# A helical minibinder for an Atribacteria host attachment protein

The target was a host attachment protein from an Atribacteria bacterium, possibly a single domain of it.

Target sequence: MEKLFGLWVDHEKAIIVSLIDGSHKVTNVESDIEGRFRLKGGSRSNTPWGIQSATSESKRDFRYIKHLNIYFQHIIDLLKDAKQIYIFGPGEAKFELKKKIEKNNILLDKISDIETTDKLTEPQIVAKVKKYFEEE

Its site was mostly helical. Nonpolar I33, F37, F62 and I70 lay among basic K59, R63, K66 and K80, acidic E34 and D77, and polar T55, S58, N69, Q73 and H74.

Starting binder, 63 residues: QSEEEIEELLEEIDILIFLIVAGMKEPGNEEEIQNLLREIDKLEDEIIEIAEEMEEEEEEHHQ

Structure prediction before any mutation:
């Protein structure tokens, strides 16, 4: 089943709009996946050296990279049935996401456009996606 | 080599991330997702330990 998708994306969240039979569905993806599945008393209680070691910067970098990779993979999984994808957003996240999609040859040919925009409200995002696909 | 070991660990992490996202498709997989996150934490700790050893060998500062 192939769908029309438009999404607004930055490094904190993505708002994904799918268009189906004259209606739409909005799905929100947040980049704080670890916050929702954080382990209580887990590795932090078993590795006390990590907080005050010279590797604190490295661990912070890994946490950020893991964070982004889970977030982008989640978005890509939601787009796997796409017929066309319209991507927009304010910063570098949309280009980083596009690079991840390029590793998926099935989805690469599905990106119709990528556009820089300011921060938009959810109703503005929905309207922009509907207008884009109606004008095609 | 240490760099090769780090790359192998990063590849394992990518596989675990794929499984986490697959588990998020349905409710009831929270424990499995938590287990996968724990495995990633272990692999990251291994990478950090290897990277610390490489950094210490390169800096070799004597006080």
């Amino acid at each position: 089943m192939e769908k029309l998708f438009g999404l607004w994306v930055d490094h904190e969240k993505a708002i994904i709009v799918s268009l189906i039979d004259g209606s739409h569905k909005v799905t929100n993806v947040e980049s704080d996946i670890e916050g929702r599945f954080r382990l209580k008393g887990g590795s932090r209680s078993n590795t006390p050296w990590g907080i005050q070691s010279a590797t604190s910067e490295s661990k912070r970098d890994f946490r950020y990279i893991k964070h982004l990779n889970i977030y982008f993979q989640h978005i890509i999984d939601l787009l796997k049935d796409a017929k066309q994808i319209y991507i927009f957003g304010p910063g570098e996240a949309k280009f980083e996401l596009k690079k991840k999609i390029e590793k998926n040859n099935i989805l690469l040919d599905k990106i119709s456009d990528i556009e820089t925009t300011d921060k938009l409200t959810e109703p503005q995002i929905v309207a922009k996606v509907k207008k884009y696909f109606e004008e095609e | 080599q240490s760099e090769e070991e780090i790359e192998e660990l990063l590849e394992e992490i990518d596989i675990l991330i794929f499984l986490i996202v697959a588990g998020m498709k349905e409710p009831g997989n929270e424990e499995e997702i938590q287990n996968l996150l724990r495995e990633i934490d272990k692999l990251e700790d291994e990478i950090i330990e290897i990277a610390e050893e490489m950094e210490e060998e390169e800096e070799e500062h004597h006080q």

All structures and outcomes here came from computation, and none was measured experimentally. Each variant was built on, and compared with, the best design so far, called the baseline. Mutations always refer to the binder. The first baseline had no reliable position on the target.

## 1. D45E/I47H

In the binder's second helix, an acid was lengthened and an isoleucine became histidine. Neither had an established partner. The variant was predicted to bind more weakly and was set aside. It too lacked a dependable pose, so contacts offered no explanation.

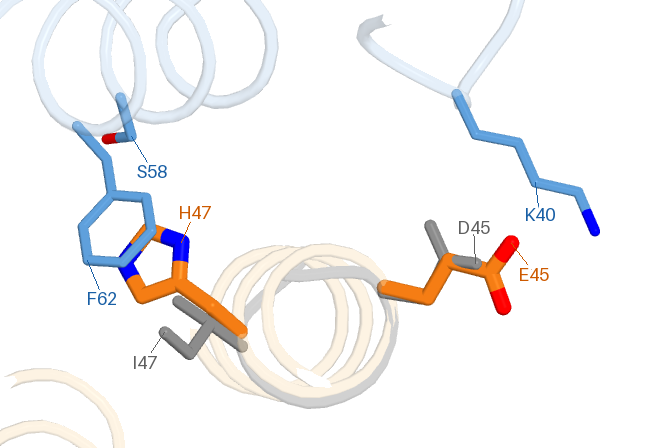
D45E and I47H with target K40, S58 and F62, with old side chains in gray, new ones in orange and target residues in blue. Each close-up shows one of several predicted models, with close polar atoms joined by dashes; the description keeps to bonds found in a majority of the models.

## 2. D14E/L19M/K25Q/E55K

Three mutations fell in the first helix, and a charge reversal in the second, all at positions without known contacts. Together they were predicted to be damaging. The binder's placement remained uncertain, and the starting design was retained.

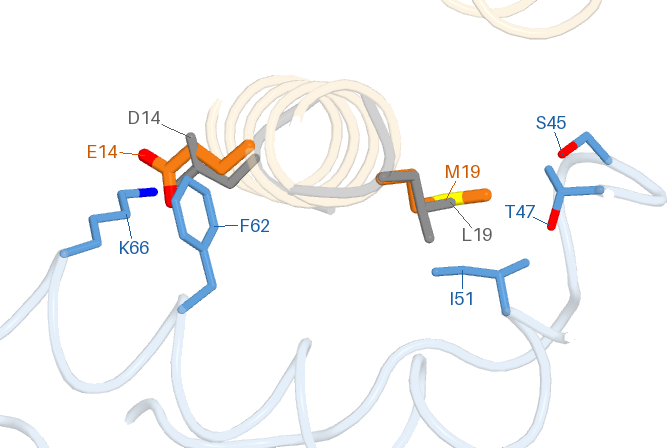
D14E and L19M with target S45, T47, I51, F62 and K66.

## 3. V21R/E30R/E44P/E52D

Arginines entered both helices, while the second also received a proline and a shorter acid. The original residues had no defined partners. Weaker binding was predicted, again without a settled pose, and the baseline stood. Proline interrupts helical hydrogen bonding and may have contributed.

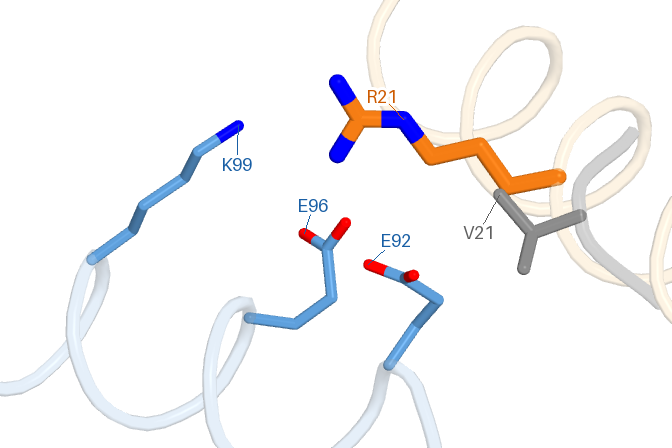
V21R with target E92, E96 and K99.

## 4. Q34M/A51I

Two residues of the second helix, neither with an established contact, became more hydrophobic. This variant was predicted to bind more tightly and became the baseline. The binder now adopted a defined pose, although neither M34 nor I51 touched the target consistently. Any benefit was probably indirect, perhaps through the binder's own packing.

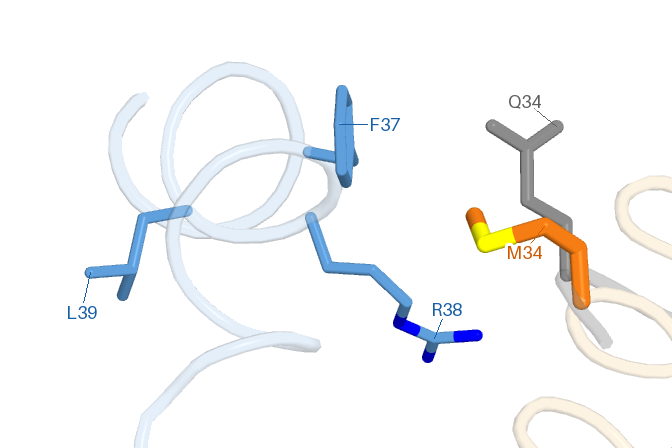
Q34M with target F37, R38 and L39.

## 5. F18H/M24L/E30K

In the first helix, F18 rested against target Q73, and M24 against target I33 and H74. E30, in the second, had no lasting contact. The combination was predicted to be severely damaging and was discarded. The pose became unreliable. Lysine may have been unwelcome near the target's basic residues, though the three effects could not be separated.

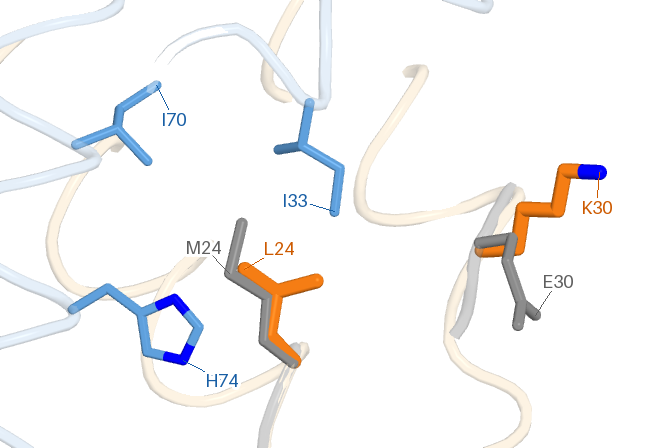
M24L and E30K with target I33, I70 and H74.

## 6. I17Q/E52D

I17, in the first helix, packed against target I70 and Q73, while E52, in the second, hydrogen-bonded to target T55. Predicted binding fell sharply, leaving the baseline in place. No clear pose survived. Glutamine plausibly made a poor partner for nonpolar I70, and aspartate may have been too short to reach T55.

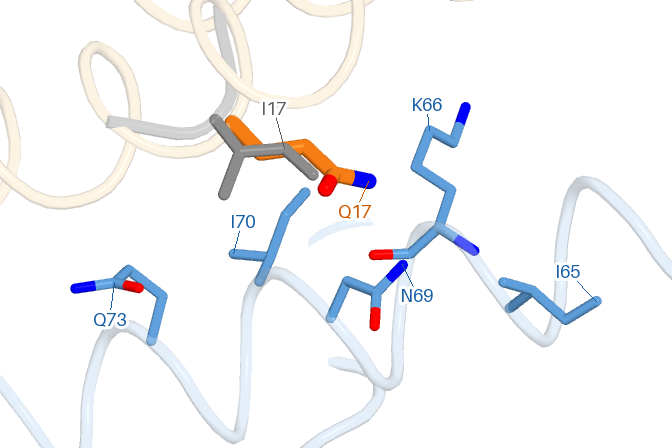
I17Q with target K66, N69, I70 and Q73.

## 7. F18Y/R38Q/D41I/E52L

Binder F18 touched target Q73, and binder R38 had no regular partner. D41 formed salt bridges with the target's R38 and K66, and E52 hydrogen-bonded to its T55. The variant was predicted to bind far more weakly and was dropped. Its pose was unresolved. Isoleucine and leucine cannot make the polar bonds of the acids they replaced, a likely source of the loss.

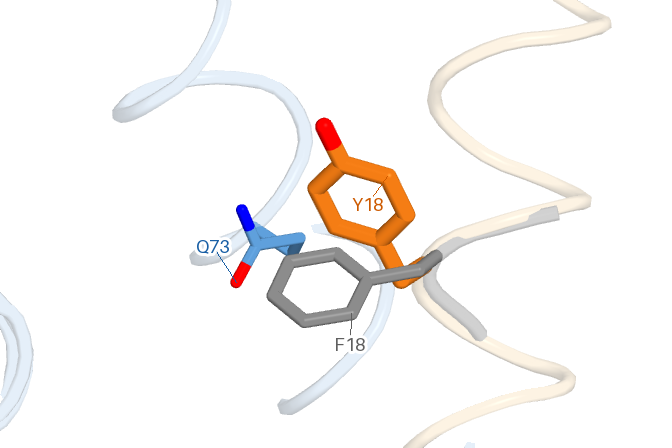
F18Y with target Q73.

## 8. L10A/M24L/E46Q/E49A

Of these positions, only 24 engaged the target steadily, with methionine lying against its I33 and H74. The set was predicted to be advantageous and was carried forward as the baseline.

L24 kept the H74 contact but lost target I33, and the other new residues remained unengaged. Elsewhere, binder E30, I33 and M34 gathered against target F37. That added packing may explain the gain, though no single mutation could be credited. Since M24L also appeared in variant 5, leucine here was evidently not harmful in every setting.

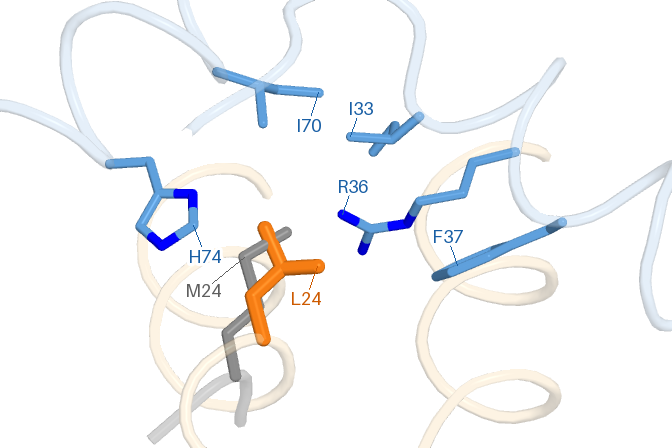
M24L with target I33, F37, I70 and H74.

## 9. F18Y/E30K/D41N

F18 now had no persistent contact. E30 packed against target F37 and paired with target K40, while D41 paired with target K66. A large loss of affinity was predicted, and the mutations were not kept. The binder no longer docked reliably, probably because reversing one acid and neutralizing the other removed their attraction to the lysines.

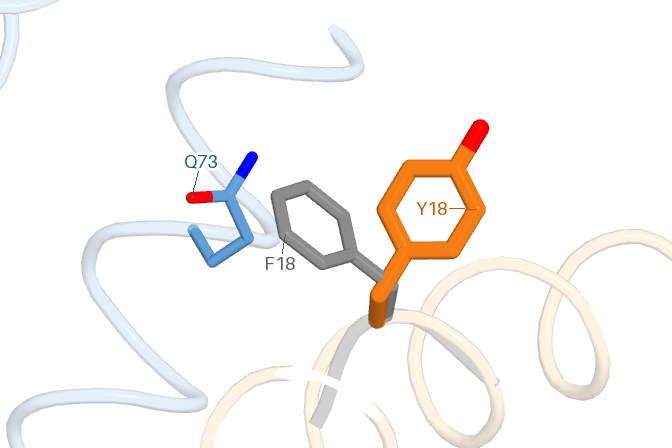
F18Y with target Q73.

## 10. K25E/L37F

K25, in the first helix, formed a salt bridge with target D77 but also lay near the like-charged K80. L37, in the second, nestled among target I33, E34 and K66. The pair was predicted to be very damaging, so the baseline held. The pose became uncertain. Glutamate could have been repelled by D77, or phenylalanine could have crowded the space that leucine filled.

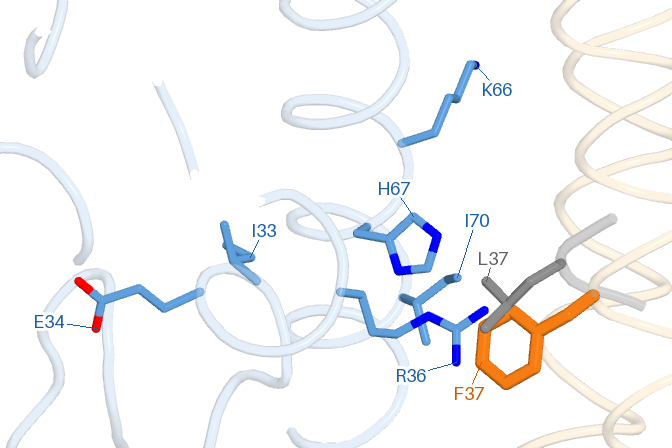
L37F with target I33, E34, K66 and I70.

## 11. F18L/I40Q/E44L/I47L

F18 was unengaged. Along the second helix, I40 lay against target K66, and E44 and I47 against target F62. Binding was predicted to be much weaker, and the variant was abandoned. With no trustworthy pose, the cause was unclear. Glutamine may have covered the lysine's hydrocarbon stem less well, and the leucines may have fitted F62 poorly despite being nonpolar.

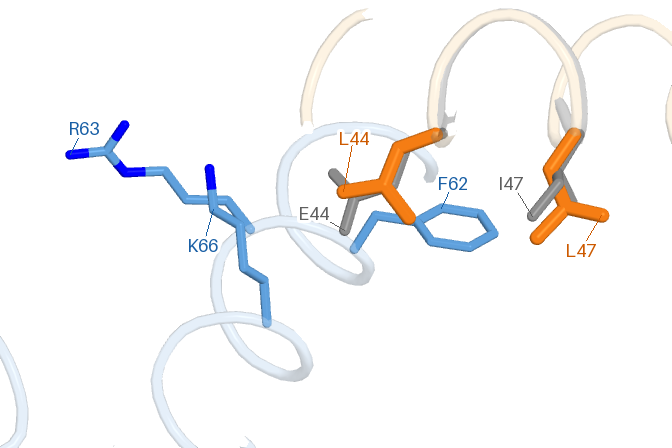
E44L and I47L with target F62, R63 and K66.

## 12. I20V/V21N/I40W

In the first helix, I20 touched target I70, and V21 sat among target Q73, H74 and D77. I40 leaned on target K66. The variant was predicted to bind much more weakly and went no further. Its placement was indeterminate. Asparagine, which favors helices poorly, may have disturbed valine's close fit, while tryptophan may have been too bulky.

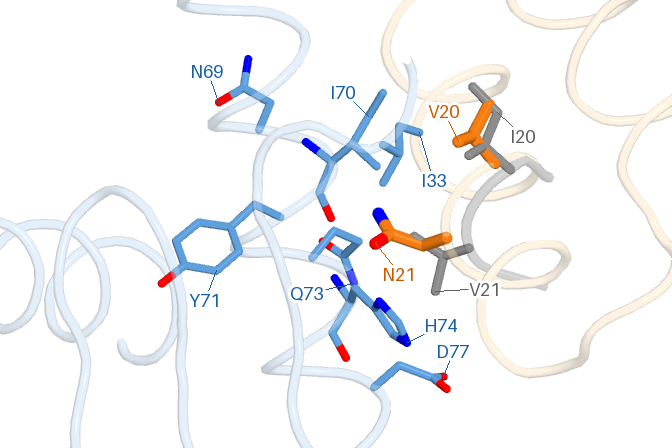
V21N and I20V with target I70, Q73, H74 and D77.

## 13. L24Y/E30F/E44K/I47Q

L24 contacted target H74, E30 met target F37 and K40, and both E44 and I47 bordered target F62. These mutations were predicted to be highly damaging and were rejected. No dependable pose remained. The aromatic rings may have been too large, and lysine at 44 would have brought positive charge toward target R63 and K66.

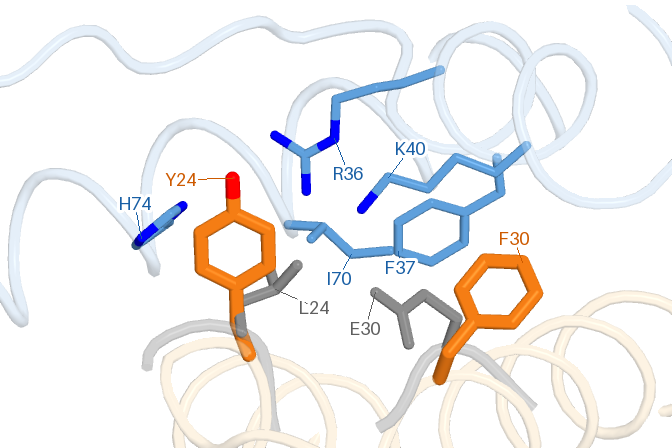
E30F and L24Y with target F37, K40 and H74.

## 14. L24F/E30M/I40V

The same L24 and E30 were replaced, along with I40, the neighbor of target K66. Predicted affinity dropped steeply, and the baseline was unchanged. The binder again lost its defined position. As in variant 13, a ring at 24 accompanied loss of the acid paired with target K40, so either could have been responsible, as could the shorter valine.

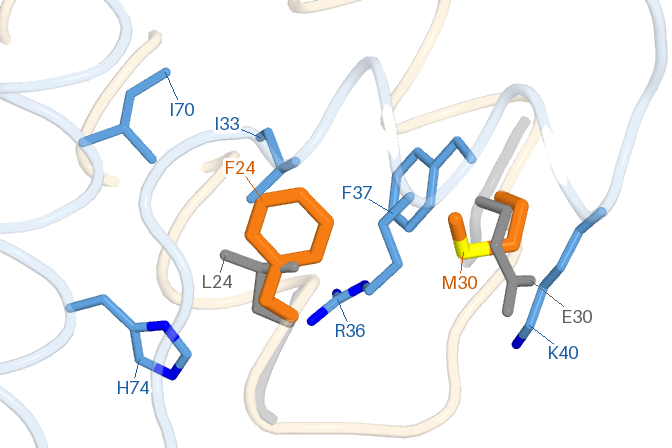
L24F and E30M with target F37, K40 and H74.

## 15. F18Q/E44F

F18 had no steady partner, whereas E44 lay alongside target F62. Far weaker binding was predicted, and neither mutation was retained. The model gave no sign of a stable aromatic pairing, as the pose itself was unreliable. Glutamate may have suited this position because its carbon chain could touch F62 while its charge complemented nearby basic residues.

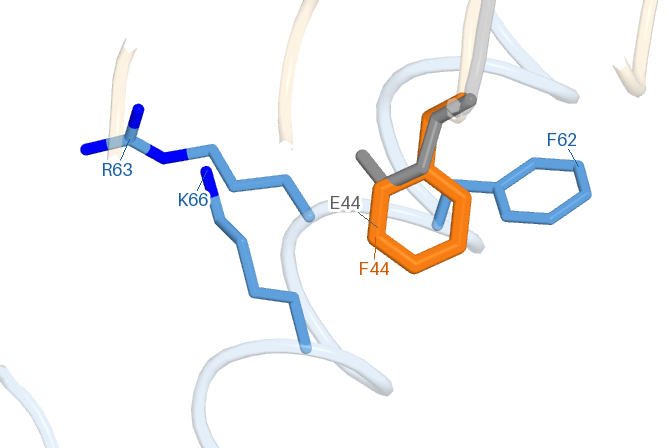
E44F with target F62, R63 and K66.

## 16. F18D/I40A

The unengaged F18 became an acid, and I40, which packed against target K66, was cut back to alanine. The result was predicted to be strongly damaging, and the baseline remained. Docking became ambiguous. Alanine probably left a gap beside K66, although aspartate could also have destabilized the first helix.

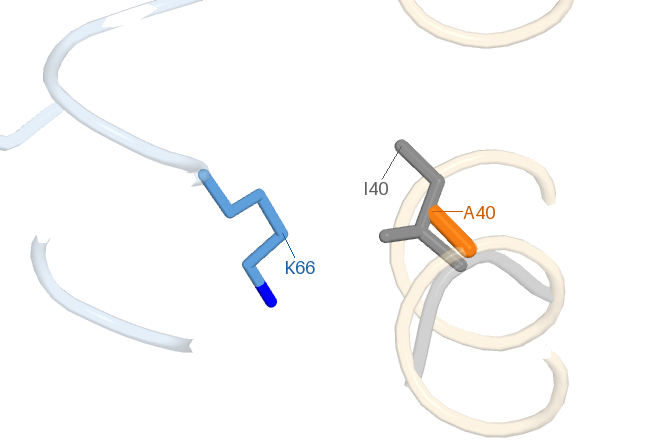
I40A with target K66.

## 17. K25H/D41Q/D45Q/I48H

K25, D41 and D45 formed salt bridges with target D77, K66 and K59, respectively. I48 fitted against target S58, K59 and F62. The variant was predicted to bind far more weakly and was not pursued. No convincing pose emerged, plausibly because charge pairing was removed along both helices while a hydrophobic contact became polar.

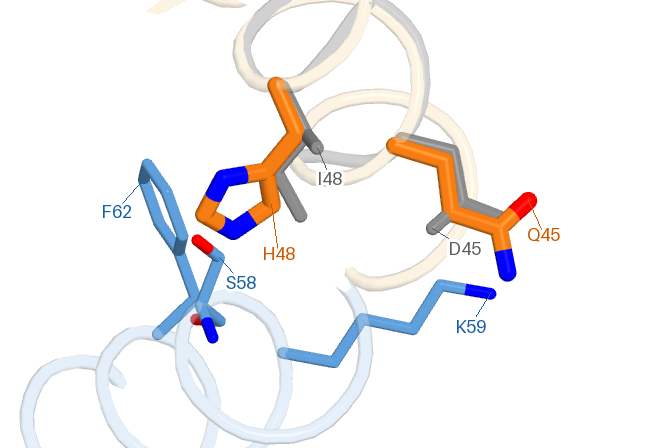
I48H and D45Q with target S58, K59 and F62.

## 18. F18H/I20T/E32Q

I20 packed against target I70, while F18 and the second helix's E32 had no consistent contacts. This variant was predicted to bind much more tightly and took over as the baseline.

H18 reached target Q73, T20 preserved the I70 contact, and Q32 remained unengaged. Binder V21 also gained target I70, M34 gained target E34, and D41 gained target R63. Histidine may have suited the polar glutamine, and the smaller threonine may have let the helices settle closer. Neither effect was isolated, and F18H had also been part of variant 5, so its value probably depended on the accompanying residues.

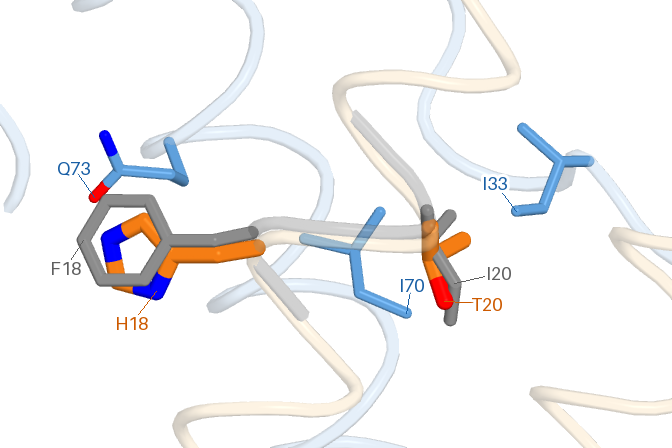
I20T and F18H with target I33, I70 and Q73.

## 19. I17V/L37F/E44D/E52H

I17 lay against target N69 and I70, and L37 against target I33, E34 and K66. E44 touched target F62 and paired with R63, while E52 hydrogen-bonded to target T55. The set was predicted to be severely damaging and was discarded. The pose was no longer secure. Valine and aspartate may have fallen short of their partners, and phenylalanine may have crowded position 37, as suspected in variant 10.

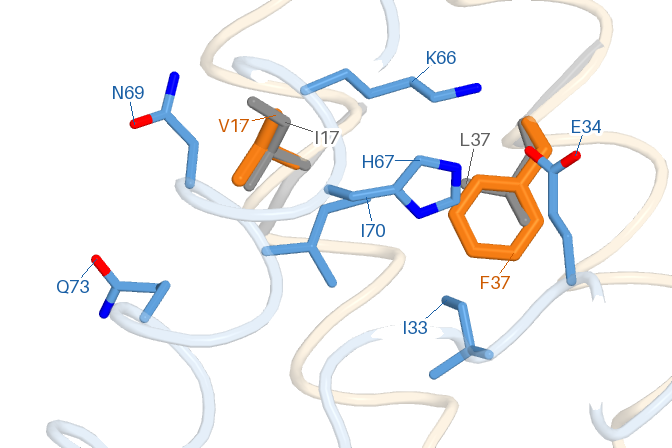
L37F and I17V with target I33, E34, K66, N69 and I70.

## The final design

Variant 18 was the best overall, accumulating L10A/F18H/I20T/M24L/E32Q/Q34M/E46Q/E49A/A51I. It had a confidently modelled interface and was predicted to bind far more tightly than the start.

Final sequence: QSEEEIEELAEEIDILIHLTVAGLKEPGNEEQIMNLLREIDKLEDQIIAIIEEMEEEEEEHHQ

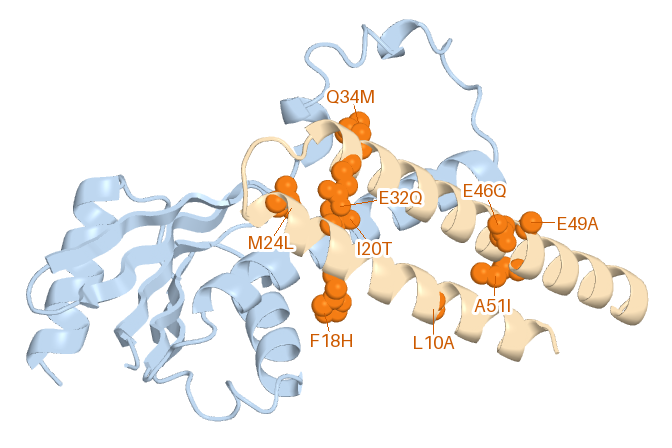
The final complex, with the target in pale blue, the binder in pale orange and side chains that differ from the start as orange spheres.

## What the predictions favor

On the binder's first helix, the predictions favored compact I17, T20 and V21 around target I70, with H18 beside target Q73 and L24 against target I33, F37 and H74. Binder E30, I33 and M34 added packing around F37. The second helix continued with aliphatic side chains: L37 and I40 at target K66, and I47 and I48 at target F62.

The target's basic stretch appeared to call for acids. Binder D41 paired with target R63 and K66, E44 and D45 also paired with R63, and E52 hydrogen-bonded to target T55. The salt bridges of binder K25 and E30 were absent from the final model, making their charges less certain requirements.

Because mutations always came in groups, the cautions are inferences. The predictions argued against removing or shortening the interface acids, placing positive charge at 30 or 44, introducing aromatic rings at 24, 37 or 40, and shrinking or making polar the side chains at 17 and 40. They favored modest, closely fitting side chains on the nonpolar patches, with acids facing the neighboring lysine and arginine.